# Nanobody replacements at a histidine-bearing beta sheet

A histidine, whose ring can both form hydrogen bonds and pack against nonpolar side chains, stands out from a beta strand at this binding site. It belongs to the target, a beta-1,3-N-acetylglucosaminyltransferase family protein from the IRL clade of legumes. The binder is a 116-residue nanobody.

Target sequence, possibly a single domain of the protein: MSDPTTKILTLVFFLVLVSQGYSECSLSDLHVTQHPTGIEINQNPEFLVIISNNCPCAQKNVKLECLNFQTVEPIDPSILSVSGDVCIVKGGQPIASGDVSVTFKYAWPHTFPLNPISSDSVC

Starting nanobody: EVQLVESGGGLVQAGGSLRLFCAASGFTIGDSIMAWLRQAPGKRREWVALIEDNGLTVYADSVKDRFTISRDNAKNTVSLQMNSLKPEDTAIYFCARIRSADDLLWGQGTQVTVSS

Structure prediction before any mutation:
């Protein structure tokens, strides 16, 4: 008698292998965190933003939700630039896999969501 | 009582190394976002290194590849290994726990002086 648990586990393992044949990243592999630094710039709290990529492939053309983004502390446009309601990370250059992170700081009375909205996998 | 106490500062020659320690009491450091900041004479305080609760570490460009932040959950401490020290690294170094803009816990700081 075949064991249904063994057949289900075998099928799940096979499906995982088929999925790993795709060299695509998900937006959820881009992690954006924001931390107050405890420093004030022109009486605005400063925030450190950390963007990291947990996908084995690089991700390029990374764009963040950026509606009404403002900062009294200028950001190097090669790290983050505002284009309408979207912020472009590293001018569209790839963000490598692993512990390499993109960081920038901004200062405003509150945080902005800065959620990833699009990217392209580079495998 | 919740507090952070820094130690390990001192005088060191350029090119030398120091290890700073930050001991936490009243909370568990392993569940916390911890950072090192510094303030040089006549300058505003700047962040140096941060370790997230998931273990991700990030560094200011000026110290990258020379400084290493690490956490010891058994001793409830965060440390900063500082190698290849330069005179511009001279500052008071502060340990911080970060929860929100209105909830930062600071230590008293420890002086690091790098002589040429």
């Amino acid at each position: 008698m075949s064991d249904p648990t063994t057949k289900i586990l075998t099928l799940v393992f096979f499906l995982v292998l088929v999925s790993q044949g795709y060299s695509e990243c998900s937006l959820s592999d881009l992690h954006v965190t924001q931390h107050p630094t405890g420093i004030e710039i022109n009486q605005n709290p400063e925030f450190l933003v950390i963007i990291s990529n947990n996908c084995p492939c690089a991700q390029k053309n990374v764009k963040l939700e950026c509606l009404n983004f403002q900062t009294v502390e200028p950001i190097d446009p090669s790290i983050l630039s505002v284009s309408g309601d979207v912020c472009i990370v590293k001018g569209g250059q790839p963000i490598a896999s692993g512990d390499v992170s993109v960081t920038f700081k901004y200062a405003w009375p509150h945080t902005f969501p800065l959620n990833p909205i699009s990217s392209d996998s580079v495998c | 009582e919740v507090q952070l106490v820094e130690s390990g500062g001192g005088l060191v020659q350029a090119g030398g190394s120091l290890r700073l320690f930050c001991a936490a009491s009243g909370f568990t450091i392993g569940d916390s976002i911890m950072a090192w900041l510094r303030q040089a004479p006549g300058k505003r305080r700047e962040w140096v290194a941060l370790i997230e609760d998931n273990g991700l570490t990030v560094y200011a460009d000026s110290v990258k590849d020379r400084f290493t932040i690490s956490r010891d959950n058994a001793k409830n401490t965060v440390s900063l290994q500082m190698n290849s020290l330069k005179p511009e690294d001279t500052a008071i170094y502060f340990c911080a726990r970060i929860r929100s803009a209105d909830d930062l816990l600071w230590g008293q700081g420890t002086q690091v002086t790098v002589s040429s």

All structures here come from a model, and the effects on binding are computed from them rather than measured. Residues are numbered sequentially along each chain, without an antibody numbering scheme.

At the start, the nanobody's Ile33, Leu50 and Glu52 surround that histidine, His35, while its Ile98 and Leu104 rest on target Pro36. These binder residues lie in the complementarity-determining regions (CDRs), and the framework adds further contacts. Each mutant carries one replacement in the incumbent, the best design so far, and is compared with it.

## A101V

Does A101V disrupt the binder's association with the target?

Yes, association is predicted to be severely disrupted. Ala101, in CDR3, only grazes the target's Pro36, Pro45 and Phe47. Valine offers this nonpolar patch more hydrophobic surface, yet the mutant cannot be placed on the target with confidence. The contacts do not explain the loss, and the starting design remains the incumbent.

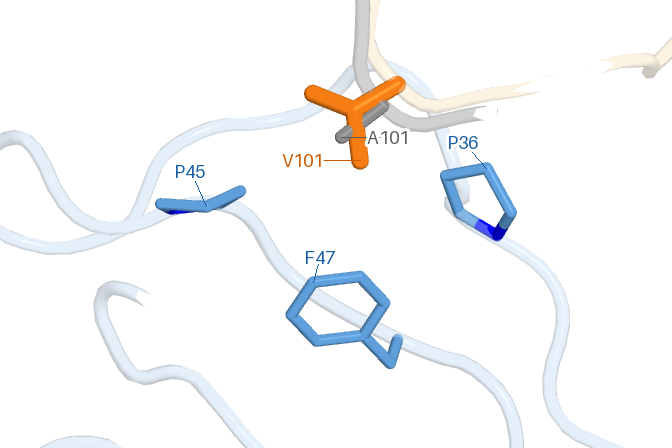
A101V beside target Pro36, Pro45 and Phe47, with the old side chain in gray, the new one in orange and the target's residues in blue. These views use one predicted model apiece and draw its polar contacts as dashes; the text goes by what most predictions agree on, which may be fewer bonds.

## E52W

Evaluate E52W: better binder, worse binder, or equivalent?

A far worse binder, by prediction. Glu52, in CDR2, forms hydrogen bonds with target Thr33 and His35 and lies against both. With tryptophan, no reliable bound arrangement emerges. The bulky indole cannot accept hydrogen bonds as a carboxylate does, which probably costs the binder a polar anchor. Glu52 stays.

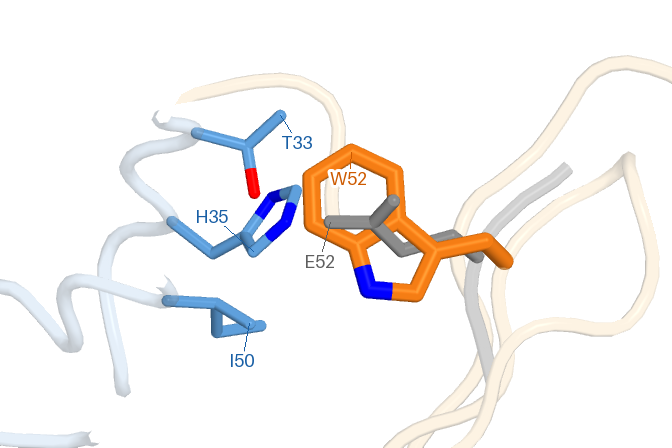
E52W laid onto the earlier design's pose, with target Thr33, His35 and Ile50.

## L104I

Is L104I tolerated without loss of affinity?

Yes, and predicted affinity even improves. Leu104, in CDR3, contacts target Pro36 and Gly38, whereas isoleucine keeps only Pro36, so the contacts alone do not account for the gain. Isoleucine branches closer to the backbone and may settle the loop more favorably. The L104I mutant becomes the incumbent.

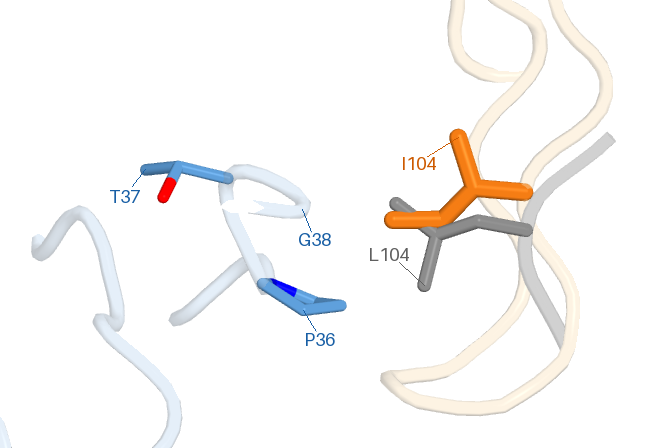
L104I beside target Pro36, Thr37 and Gly38.

## I98D

True or false: the I98D mutant binds the target less tightly than the incumbent does.

True, it is predicted to bind far less tightly. Ile98, in CDR3, lies against the ring of target Pro36, and with aspartate the model finds no dependable complex. A likely reason is that a short, charged side chain gives up nonpolar packing and is costly to withdraw from water. Ile98 is retained.

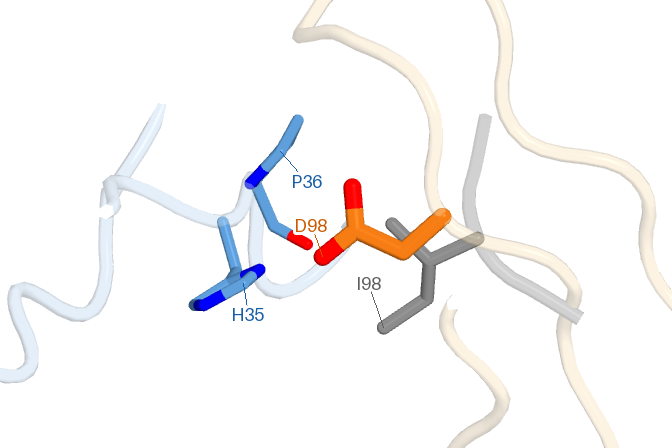
I98D beside target His35 and Pro36.

## L56M

Does L56M disrupt the binder's association with the target?

Yes, the modelled association weakens. Leu56, in CDR2, brushes the target's Ile50, Ser52 and Ser101, while methionine settles against target Val100. The longer, more flexible chain gains a contact but may fit this spot less well than leucine does. The replacement is dropped.

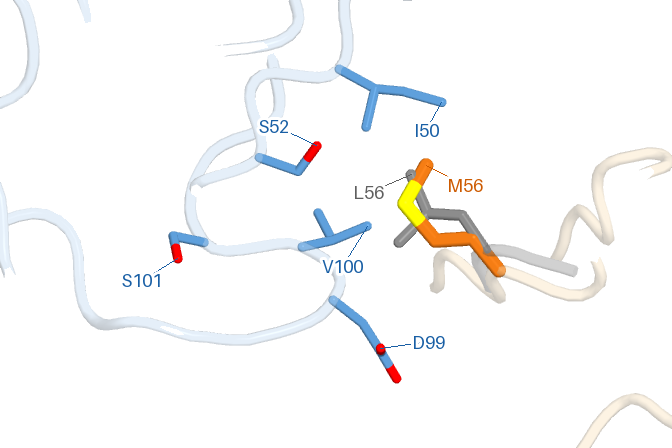
L56M with target Ile50, Ser52, Asp99, Val100 and Ser101.

## Y59D

Is the Y59D mutant a better binder, a worse binder, or equivalent?

It is computed to be a much worse binder. Tyr59, in CDR2, makes only glancing contact with target Thr103, yet the aspartate mutant has no convincing position on the target. So light a contact hardly explains the result. The aromatic ring may instead support the nanobody's own structure, and it stays.

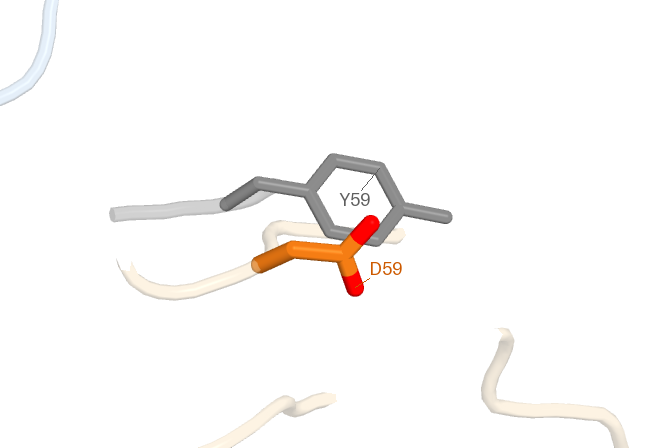
Y59D, with no target residue close enough to be drawn.

## I98K

Is I98K tolerated without loss of affinity?

No, a large loss of affinity is predicted. Ile98 supplies a CDR3 contact with target Pro36, and lysine leaves the binding geometry uncertain. Since both a negative and a positive side chain fare badly here, the position probably needs nonpolar character to match the proline ring. The incumbent is unchanged.

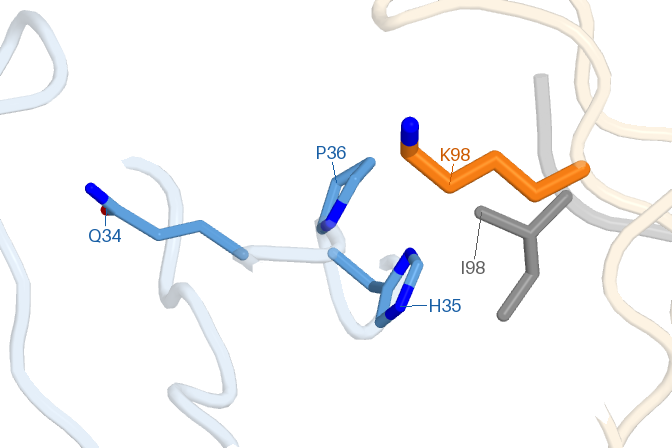
I98K laid onto the earlier design's pose, with target Gln34, His35 and Pro36.

## L56V

True or false: the L56V mutant binds less tightly than the incumbent.

True, its modelled binding is far weaker. Leu56 just reaches target Ile50, Ser52 and Ser101 from CDR2, and the shorter valine yields no trustworthy complex. Methionine and valine are both hydrophobic, so leucine's particular length and branching seem to matter, although its faint contacts do not show why. Leu56 is kept.

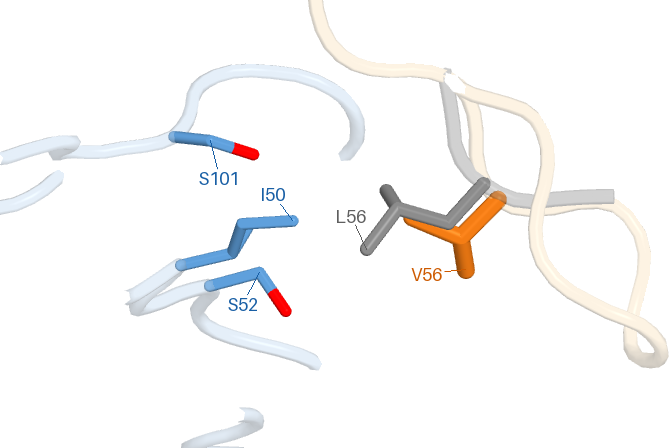
L56V beside target Ile50, Ser52 and Ser101.

## A101V in the L104I background

Does A101V disrupt association when the binder already carries L104I?

No, association is predicted to be promoted. In this incumbent, Ala101 rests on target Pro36. Valine keeps that contact and extends to target Pro45 and Phe47, whose nonpolar rings suit its methyl groups.

The only sequence difference from the earlier A101V mutant is Ile104, nearby in CDR3, which may position the loop so that valine fits. A replacement's effect can therefore depend on its neighbors. The incumbent now carries L104I and A101V.

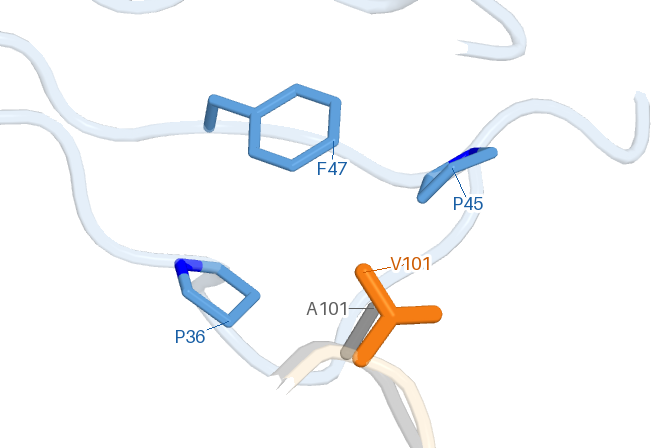
A101V in the L104I background, beside target Pro36, Pro45 and Phe47.

## I33P

Evaluate I33P: better binder, worse binder, or equivalent?

About equivalent, by prediction. Ile33, in CDR1, leans on target His35, and proline does the same, so its compact ring appears to be an adequate substitute. Elsewhere, the binder's framework Arg45 loses contact with target Ile39, with no evident net cost. Lacking a gain, the mutant is set aside.

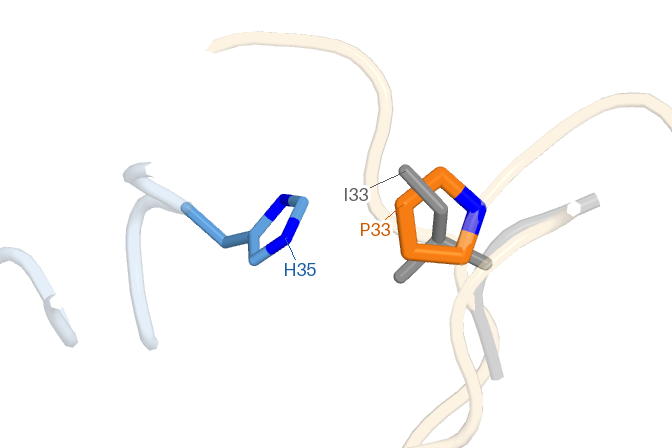
I33P beside target His35.

## E52R

Is E52R tolerated without loss of affinity?

No, computed affinity falls sharply. The incumbent's Glu52 hydrogen bonds to target Thr33 and His35 and sits against the histidine ring, whereas the arginine mutant cannot be confidently positioned. Arginine is longer, positively charged and a hydrogen bond donor, so it probably cannot serve the same partners. Glu52 remains.

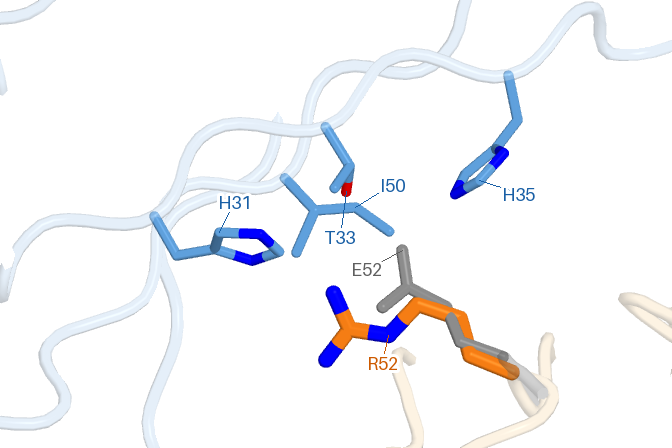
E52R laid onto the earlier design's pose, with target His31, Thr33, His35 and Ile50.

## E52Y

True or false: the E52Y mutant binds less tightly than the incumbent.

True, it is expected to bind much less tightly. Tyrosine removes the CDR2 carboxylate that bonds to target Thr33 and His35, and no credible interface takes shape. Its hydroxyl can form hydrogen bonds, but from the end of a large, rigid ring. Taken with tryptophan and arginine, this suggests a need for glutamate's size, its charge, or both. The incumbent stands.

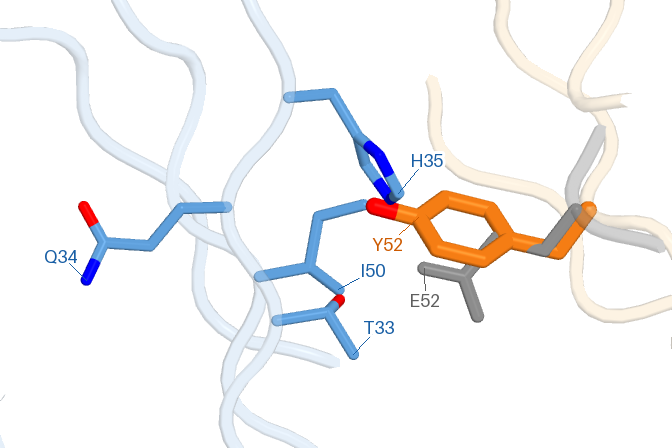
E52Y laid onto the earlier design's pose, with target Thr33, Gln34, His35 and Ile50.

## V58T

Does V58T disrupt the binder's association with the target?

Yes, the predicted disruption is severe. Val58, in CDR2, nestles against target Ile50 and Thr103, and with threonine the complex is no longer well defined. The two side chains have nearly the same shape, so the likely cause is the exchange of a methyl for a polar hydroxyl near the target's isoleucine. Val58 stays.

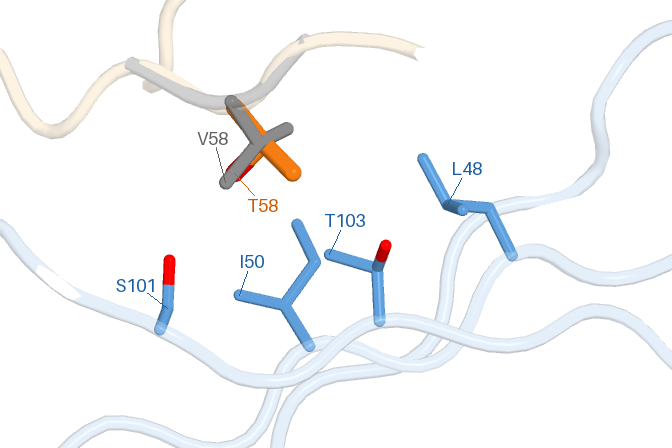
V58T laid onto the earlier design's pose, with target Leu48, Ile50, Ser101 and Thr103.

## I33T

Does I33T give a better binder, a worse binder, or an equivalent one?

A roughly equivalent one, in the model. Threonine at this CDR1 position touches target His35 just as isoleucine does. The partly polar histidine ring may accept a neighboring hydroxyl more readily than the surface under binder Val58 does. The replacement is not carried forward.

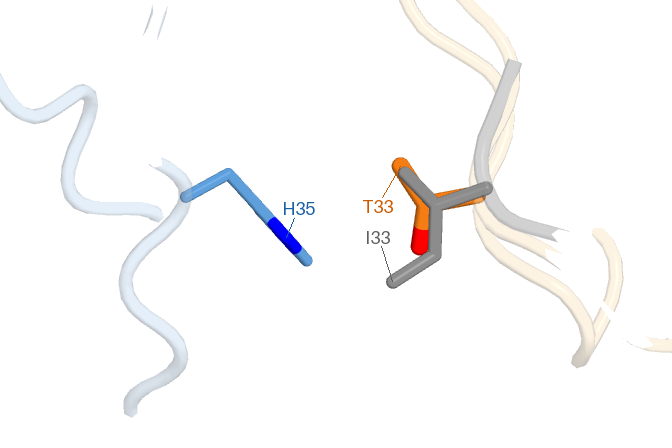
I33T beside target His35.

## L50P

Is L50P tolerated without loss of affinity?

No, much of the predicted affinity is lost. The binder's Leu50, at the start of CDR2, presses on target His35, and the proline mutant finds no reliable placement. Proline has less reach and lacks a backbone amide hydrogen, so it may both remove the contact and distort the strand leading to Glu52. Leu50 is retained.

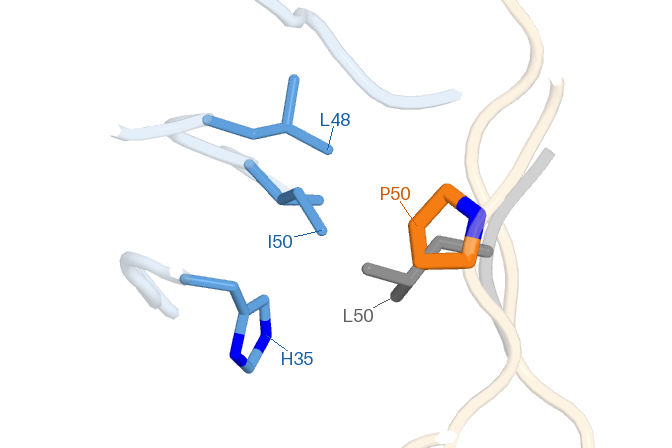
L50P laid onto the earlier design's pose, with target His35, Leu48 and Ile50.

## I33V

True or false: the I33V mutant binds less tightly than the incumbent.

False; it is predicted to bind more tightly. Valine preserves the CDR1 contact with target His35, while binder Arg45 loses its contact with target Ile39. Proline shows the same pattern without a gain, so the contacts leave the improvement unexplained. A side chain that is at once small, branched and nonpolar may simply fit best. This mutant becomes the incumbent.

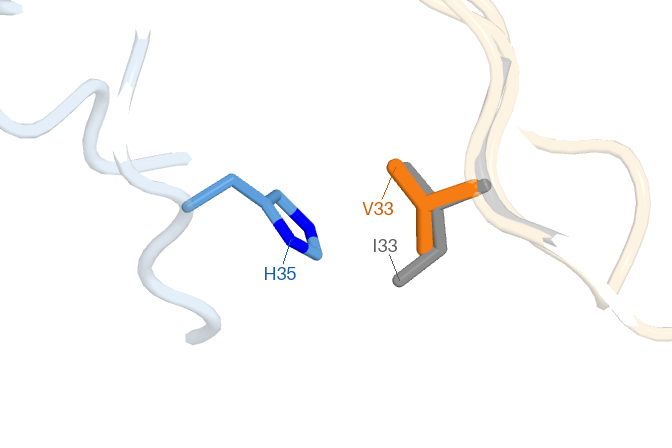
I33V beside target His35.

## The resulting design and what the target favors

The best design combines I33V, A101V and L104I. It is predicted to bind far better than the starting nanobody, and its interface is modelled with confidence.

Final sequence: EVQLVESGGGLVQAGGSLRLFCAASGFTIGDSVMAWLRQAPGKRREWVALIEDNGLTVYADSVKDRFTISRDNAKNTVSLQMNSLKPEDTAIYFCARIRSVDDILWGQGTQVTVSS

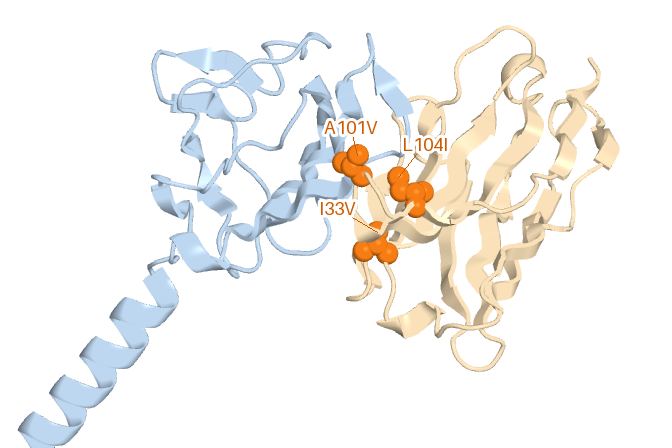
The whole final complex, with the target in pale blue, the binder in pale orange and the side chains changed by I33V, A101V and L104I as orange spheres.

The predictions favor a polar anchor surrounded by closely fitted nonpolar side chains. The anchor is binder Glu52, hydrogen bonded to target Thr33 and His35. Binder Leu50 and position 33 flank the histidine, and the latter accepts isoleucine, proline or threonine but does best with valine.

Target Pro36 favors aliphatic partners from CDR3: Ile98, Ile104 and Val101. That valine also reaches target Pro45 and Phe47, though it helps only once Ile104 is present. Binder Val58 covers target Ile50 and Thr103. In the framework, Leu37 meets target Ile39, Trp47 meets target Leu48 and Lys105, and Trp106 meets target Gly38, although no mutant tests these positions.

The predictions disfavor large aromatic or positive side chains at binder position 52, either charge at 98, a hydroxyl at 58 and proline at 50. They also favor keeping Leu56 and Tyr59, where the replacements tried are costly even though both residues only skim the target.